Biochemist: The target is a DUF1330 domain-containing protein from Alphaproteobacteria, with the sequence MVMRISGFAGVVCAGLLSAACASVGDTAPVAASPAAETAPAYMLVLGQIHDRDAFMAGYASKLAPLYEKYGGTYLAVTGGPSVEILEGDYSAASVVIGKWKNMEAARAFWNSPEYAPLKAARIDNQWGDFDVILVQGLPEPD

The starting nanobody, numbered sequentially along its chain, is QVQLVESGGGLVQVGGSLRLSCVVSGSIRGLYFIGWYRQAPGKRREMVADIMGGVFTYYAGSVKGRFTISRDNAKKTSYLQMNNVKPEDTGVYYCRLIESDKYWGQGTQVTVSS

Predicted complex (target, then binder):
Amino acid sequence: MVMRISGFAGVVCAGLLSAACASVGDTAPVAASPAAETAPAYMLVLGQIHDRDAFMAGYASKLAPLYEKYGGTYLAVTGGPSVEILEGDYSAASVVIGKWKNMEAARAFWNSPEYAPLKAARIDNQWGDFDVILVQGLPEPD
Amino acid sequence: QVQLVESGGGLVQVGGSLRLSCVVSGSIRGLYFIGWYRQAPGKRREMVADIMGGVFTYYAGSVKGRFTISRDNAKKTSYLQMNNVKPEDTGVYYCRLIESDKYWGQGTQVTVSS
């Protein structure tokens, strides 16, 4: 029936397939891929700015150089009419997309002693409300 | 390497106008994160105006309505238009790529005389 694989597939199909299937049954821990650990991370900041002048002076302008210190780069900083809603009911006044060297760098920034007071000021003064989402990116192509 | 060079400072009378320029050279994606700061004698450097993401603009309360920040990406130049200047506007004016503490201009002196 399958003639094209019989040259070598017939000789080894049952035996090799059985050996491959037996290996699949193991539950050994899967080590993290080095490429995945070094892949970029993306931080998506979505939300509303309530006090633009205070947010800019007390938070956003002070935050920007901290990205550089911790290996972050802005990919997008936009909002209002510059955000096109192509589908759905989403209504964001602000969209920020940051690229980080890796997940560890993004977490180091988020938990940094330099960021903590900026975060507290933004929240305690209600300058803006945001969903902040950190995702593992795909490895960069060679 | 990135360099920023301010120009256009000088002596201006109270109520007058002055336009500062900041020419940026080197490899940059554009002036999407550019700001103007000033430092009066004996005082800390303070932010005057900035553009973030090419979309958001900010002005310090002391200059709002009198100063205008703008940019020309083709010329890699930012401008600070200073109108109705006051004695408290005296100082050295710096431009900066806001996304980094590493790249500042050398500054241009503005002196407002009565």

Structural biologist: All structures and effects of substitutions discussed here are computed predictions, not measurements.

Biochemist: What does D50F, in the binder's CDR2, do?

Structural biologist: It is predicted to improve binding, and this candidate becomes the incumbent. The aspartate hydrogen-bonds to target S61, whereas the phenylalanine rests against both S61 and M56 of the target. Nearby, binder V55 gains contact with target T78, and binder M52 loses contact with target M56. A ring beside a methionine probably suits this spot better than a charge that must shed water to bind.

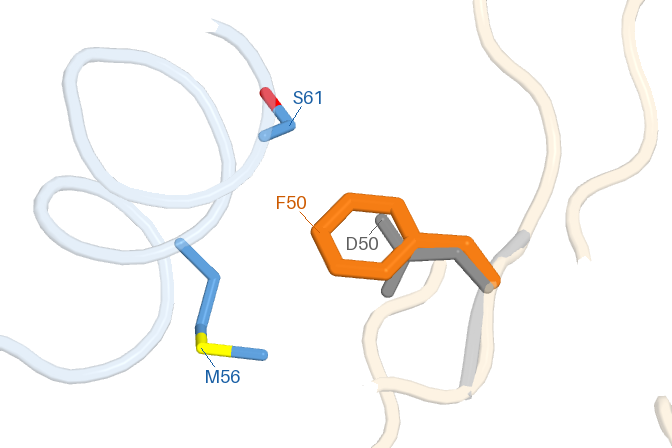
D50F beside target M56 and S61, with the old side chain gray, the new one orange and target residues blue. Here and below, any dashes link polar atoms that lie close in one sampled model; only those that persist from model to model count as bonds in the text.

Biochemist: With F50 in place, what about Y58S/S100F, in CDR2 and CDR3?

Structural biologist: The pair is predicted to be harmless but no help, so the incumbent stays. Binder Y58 lies against target D53, M56 and A57. Serine keeps the M56 contact and hydrogen-bonds to D53, as does the backbone of binder Y59. Binder position 100 trades a hydrogen bond to target E68 for packing against it, and framework M47 loses target S61. Gains and losses may cancel.

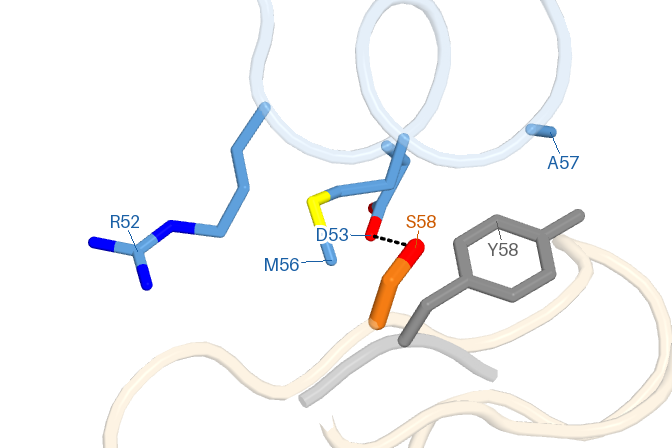
Y58S with target R52, D53, M56 and A57.

Biochemist: How does F33V in CDR1 fare?

Structural biologist: It comes out far behind in the prediction. Binder F33 sits against target Y74 and V77, and with valine there the nanobody cannot be placed reliably. Valine is still hydrophobic, but probably too short to span that aromatic and aliphatic patch.

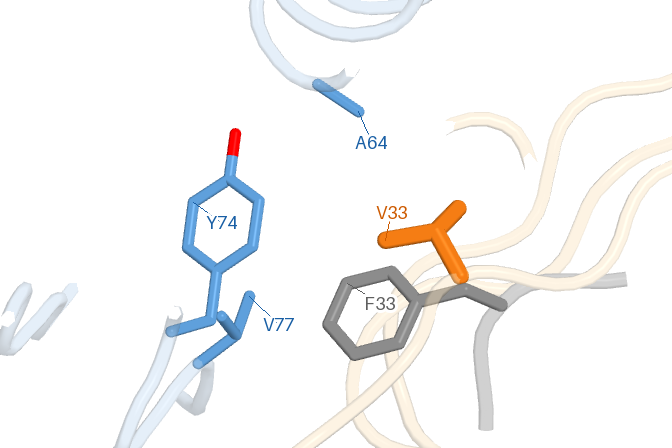
F33V with target A64, Y74 and V77.

Biochemist: And R29Y/F56I, across CDR1 and CDR2?

Structural biologist: This candidate is expected to be a much weaker binder. In the incumbent, R29 hydrogen-bonds to the backbone of target Y74, and F56 covers target M56, V77 and T78. No dependable arrangement emerges for the variant. Losing either the long hydrogen-bond donor or the flat ring could matter, and their effects cannot be separated.

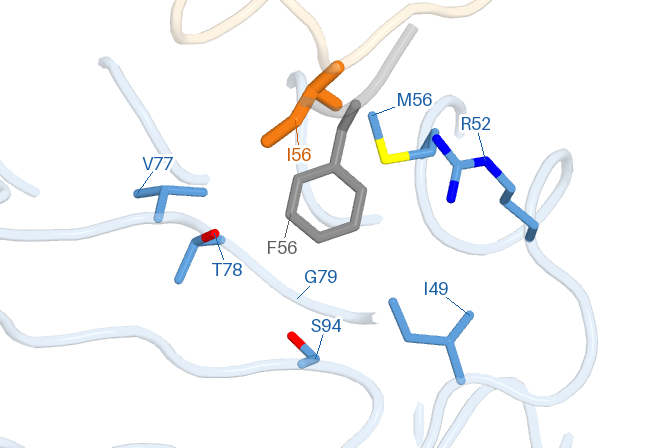
F56I, overlaid on the earlier design's pose, with target I49, R52, M56, V77, T78, G79 and S94.

Biochemist: What happens with G53W/R96T, in CDR2 and CDR3?

Structural biologist: Together they are predicted to impair binding severely. Binder G53 only grazes target V77, as binder R96 does target P65, and the variant's placement is uncertain. Tryptophan may not fit where glycine sits, or the arginine may support its own loop, but such light contacts do not settle it.

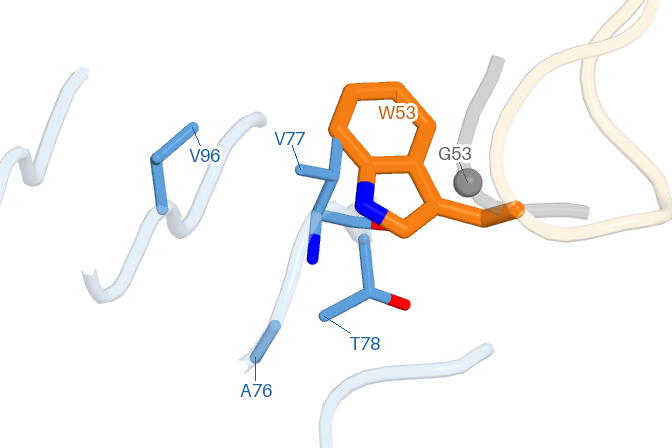
G53W, overlaid on the earlier design's pose, with target A76, V77, T78 and V96.

Biochemist: What about the neighboring CDR2 glycine, with G54D?

Structural biologist: It comes out about level in the prediction and is not kept. The glycine has no steady partner, while aspartate hydrogen-bonds to target T78. Meanwhile the bond between binder S100 and target E68 disappears, perhaps offsetting the gain.

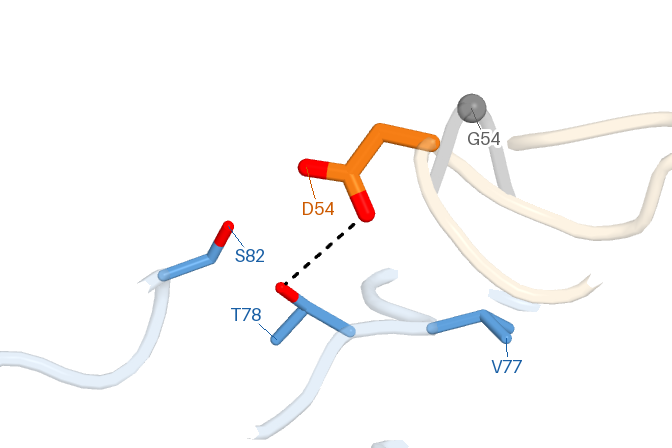
G54D with target V77, T78 and S82.

Biochemist: How about F33V/V55I, in CDR1 and CDR2?

Structural biologist: That is predicted to be very harmful. The incumbent's F33 meets target Y74 and V77, and its V55 meets target T78, but the candidate has no trustworthy bound structure. F33V alone already does comparable damage, so this says little about isoleucine at 55.

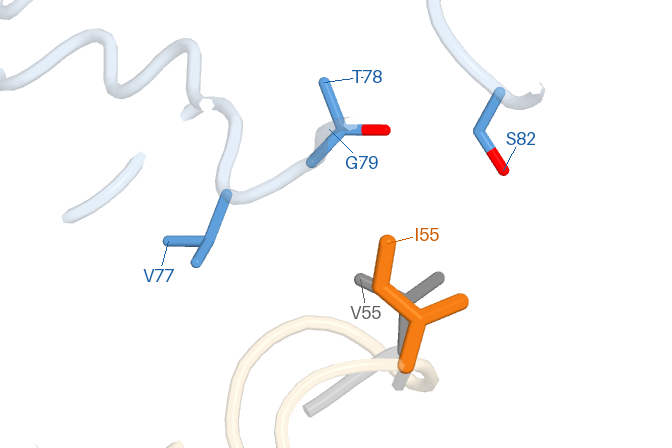
V55I with target V77, T78, G79 and S82.

Biochemist: What does F56H do by itself in CDR2?

Structural biologist: A weaker binder is expected. Histidine makes a hydrogen bond to target R52 but gives up the phenylalanine's packing against target M56, V77 and T78. This patch seems to reward a nonpolar ring more than an added polar link.

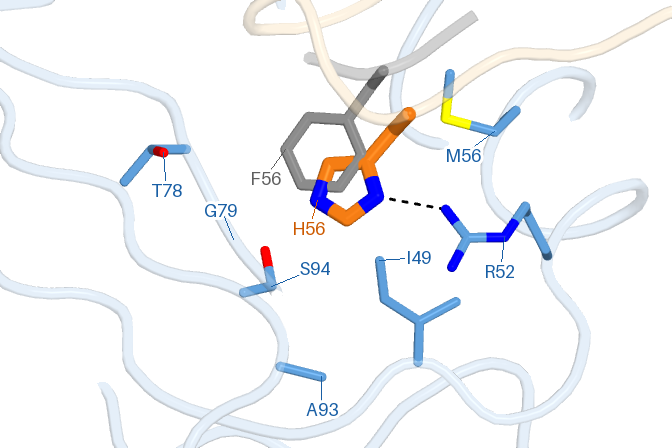
F56H with target I49, R52, M56, T78, G79, A93 and S94.

Biochemist: And S100K in CDR3?

Structural biologist: The prediction puts it far behind the incumbent. The serine hydrogen-bonds to target E68, so lysine might seem a natural salt-bridge partner, yet the complex no longer takes a well-defined form. The contacts do not explain this. Size alone is an unlikely reason, since phenylalanine is tolerated here alongside Y58S.

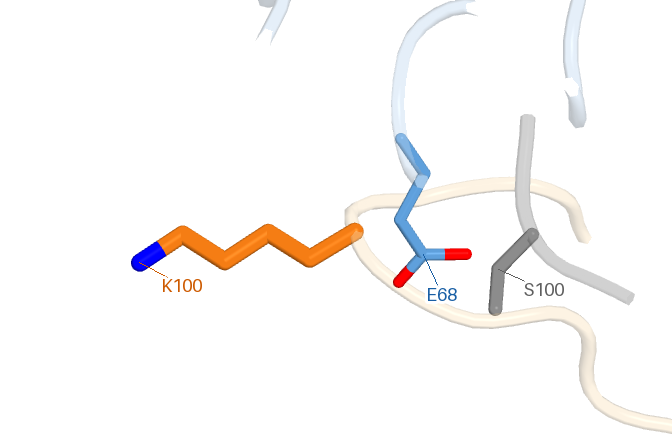
S100K, overlaid on the earlier design's pose, with target E68.

Biochemist: Back in CDR2, how does Y58M do?

Structural biologist: It is predicted to impair binding greatly. Tyrosine lies across target D53, M56 and A57, while the methionine variant cannot be positioned with confidence. Serine, tolerated in the earlier pair, shares a hydroxyl with tyrosine, so a polar group near target D53 may help. That is tentative, because S100F could be compensating in that pair.

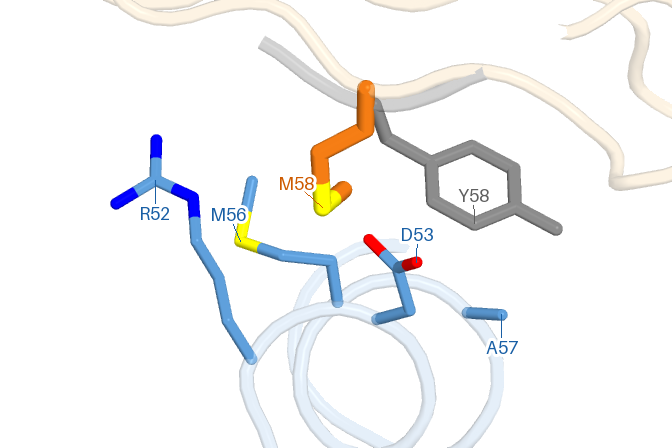
Y58M, overlaid on the earlier design's pose, with target R52, D53, M56 and A57.

Biochemist: What of F33V/Y58F, in CDR1 and CDR2?

Structural biologist: This pair also comes out far behind in the prediction. It alters the residues facing target Y74 and V77 and target D53, M56 and A57, and leaves no reliable structure to inspect. F33V could account for the whole loss, so the value of the tyrosine hydroxyl remains open.

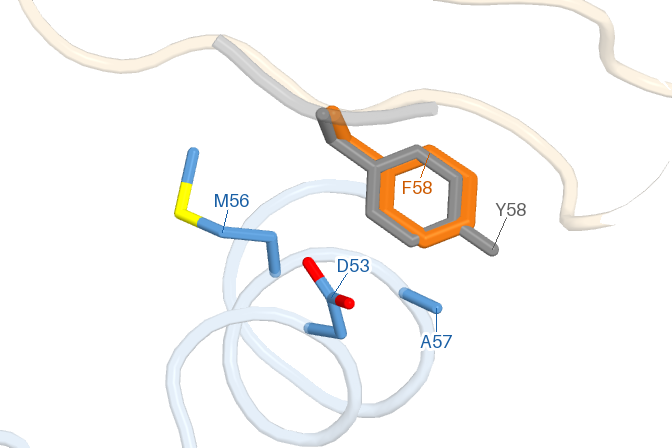
Y58F with target D53, M56 and A57.

Biochemist: And Y58W/K102Y, in CDR2 and CDR3?

Structural biologist: The candidate is expected to bind much more weakly. Tryptophan keeps the tyrosine's partners, target D53, M56 and A57. Binder K102 brushes target E68 whereas Y102 has no steady contact, and binder D101 loses target P65. Removing a positive charge near E68 might hurt, as might the bulkier ring at 58, but these modest contact changes hardly explain so large a drop.

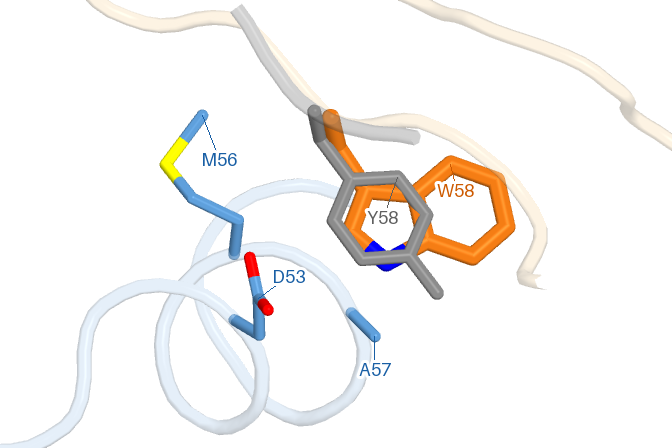
Y58W with target D53, M56 and A57.

Biochemist: What does G54D/E99S do, in the same two loops?

Structural biologist: It comes out ahead in the prediction and becomes the incumbent, retaining F50. Where glycine has no steady contact, binder D54 hydrogen-bonds to and packs against target T78, and its backbone hydrogen-bonds to that of target V77. Binder F56 also reaches target S94. Binder position 99 only skims target A64, P65 and E68, before and after. Since G54D alone is neutral, E99S appears to contribute, by itself or in combination, perhaps by easing repulsion from target E68.

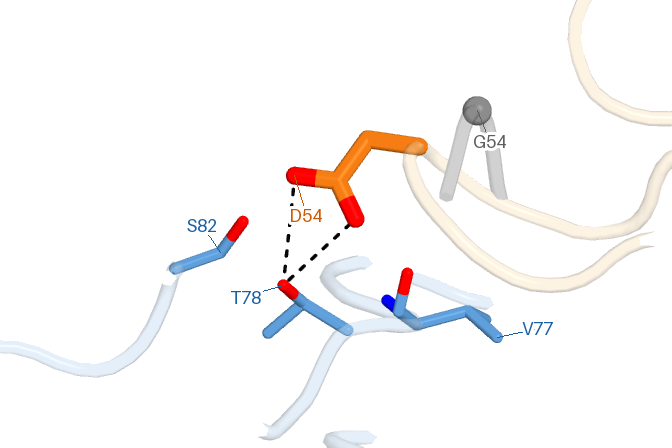
G54D with target V77, T78 and S82.

Biochemist: From there, what about F50R/D54R, both in CDR2?

Structural biologist: The two arginines are predicted to be highly harmful. They replace the ring against target M56 and S61 and the aspartate bonded to target V77 and T78, and no convincing complex results. Long, charged side chains are probably hard to accommodate at such close contacts, though either could be responsible.

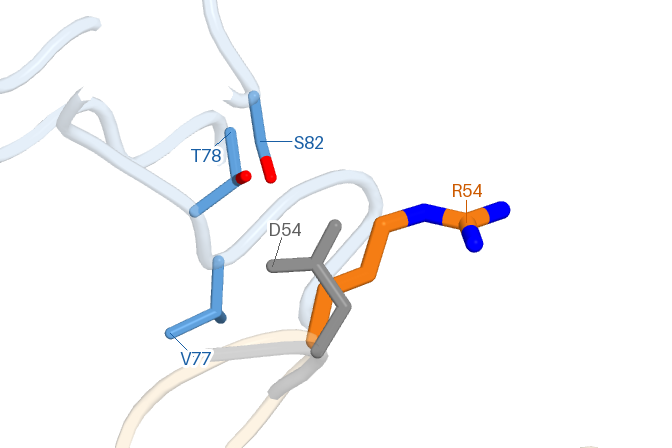
D54R with target V77, T78 and S82.

Biochemist: How does R29I/F56L fare, in CDR1 and CDR2?

Structural biologist: It is predicted to impair binding. Isoleucine cannot make the arginine's hydrogen bond to the backbone of target Y74 and finds no steady partner. Binder F56 nestles against target I49, M56, V77, T78 and S94, whereas leucine only brushes target R52, M56, V77 and T78. Binder D54 and V55 also lose their hold on target T78. The ring may help seat that stretch of CDR2, but neither substitution is isolated here.

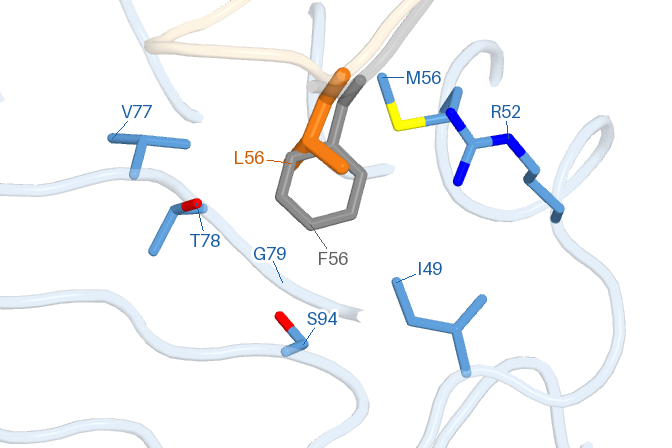
F56L with target I49, R52, M56, V77, T78, G79 and S94.

Biochemist: Which design is best overall?

Structural biologist: The one carrying D50F/G54D/E99S. It is expected to be a much stronger binder than the start, with moderate confidence in its modelled interface. Its sequence is QVQLVESGGGLVQVGGSLRLSCVVSGSIRGLYFIGWYRQAPGKRREMVAFIMGDVFTYYAGSVKGRFTISRDNAKKTSYLQMNNVKPEDTGVYYCRLISSDKYWGQGTQVTVSS

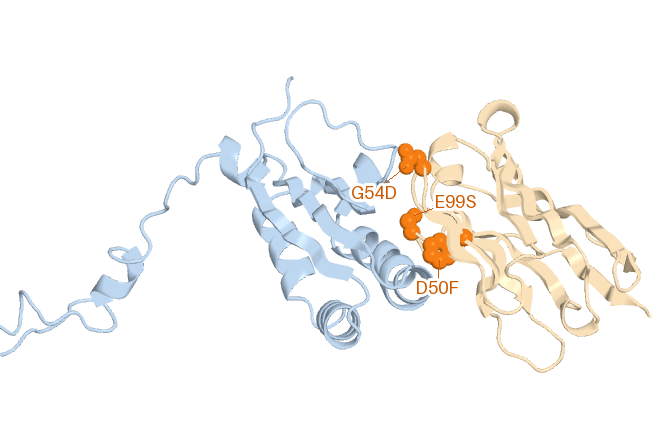
The whole final complex, with the target pale blue, the binder pale orange and side chains that differ from the start as orange spheres.

Biochemist: So what does this target want from a binder?

Structural biologist: The predictions favor an aromatic core, mostly from CDR2. Binder F50 meets target M56 and S61, binder F56 covers the patch around target M56, V77 and T78, and binder F33 meets target Y74 and V77. Binder Y58 lies along the target helix bearing D53, M56 and A57, with binder M47, M52 and V55 adding nonpolar packing.

Around that core they favor polar links: binder R29 to the backbone of target Y74, framework K64 in a salt bridge with target D53, and binder D54 to target V77 and T78, accompanied by a small, neutral serine at binder position 99.

In the binder, they disfavor valine at 33, histidine at 56, methionine at 58 and lysine at 100. Arginines at 50 and 54, tryptophan at 53 or 58, and aliphatic replacements at 56 also look unfavorable, though that evidence comes only from paired substitutions.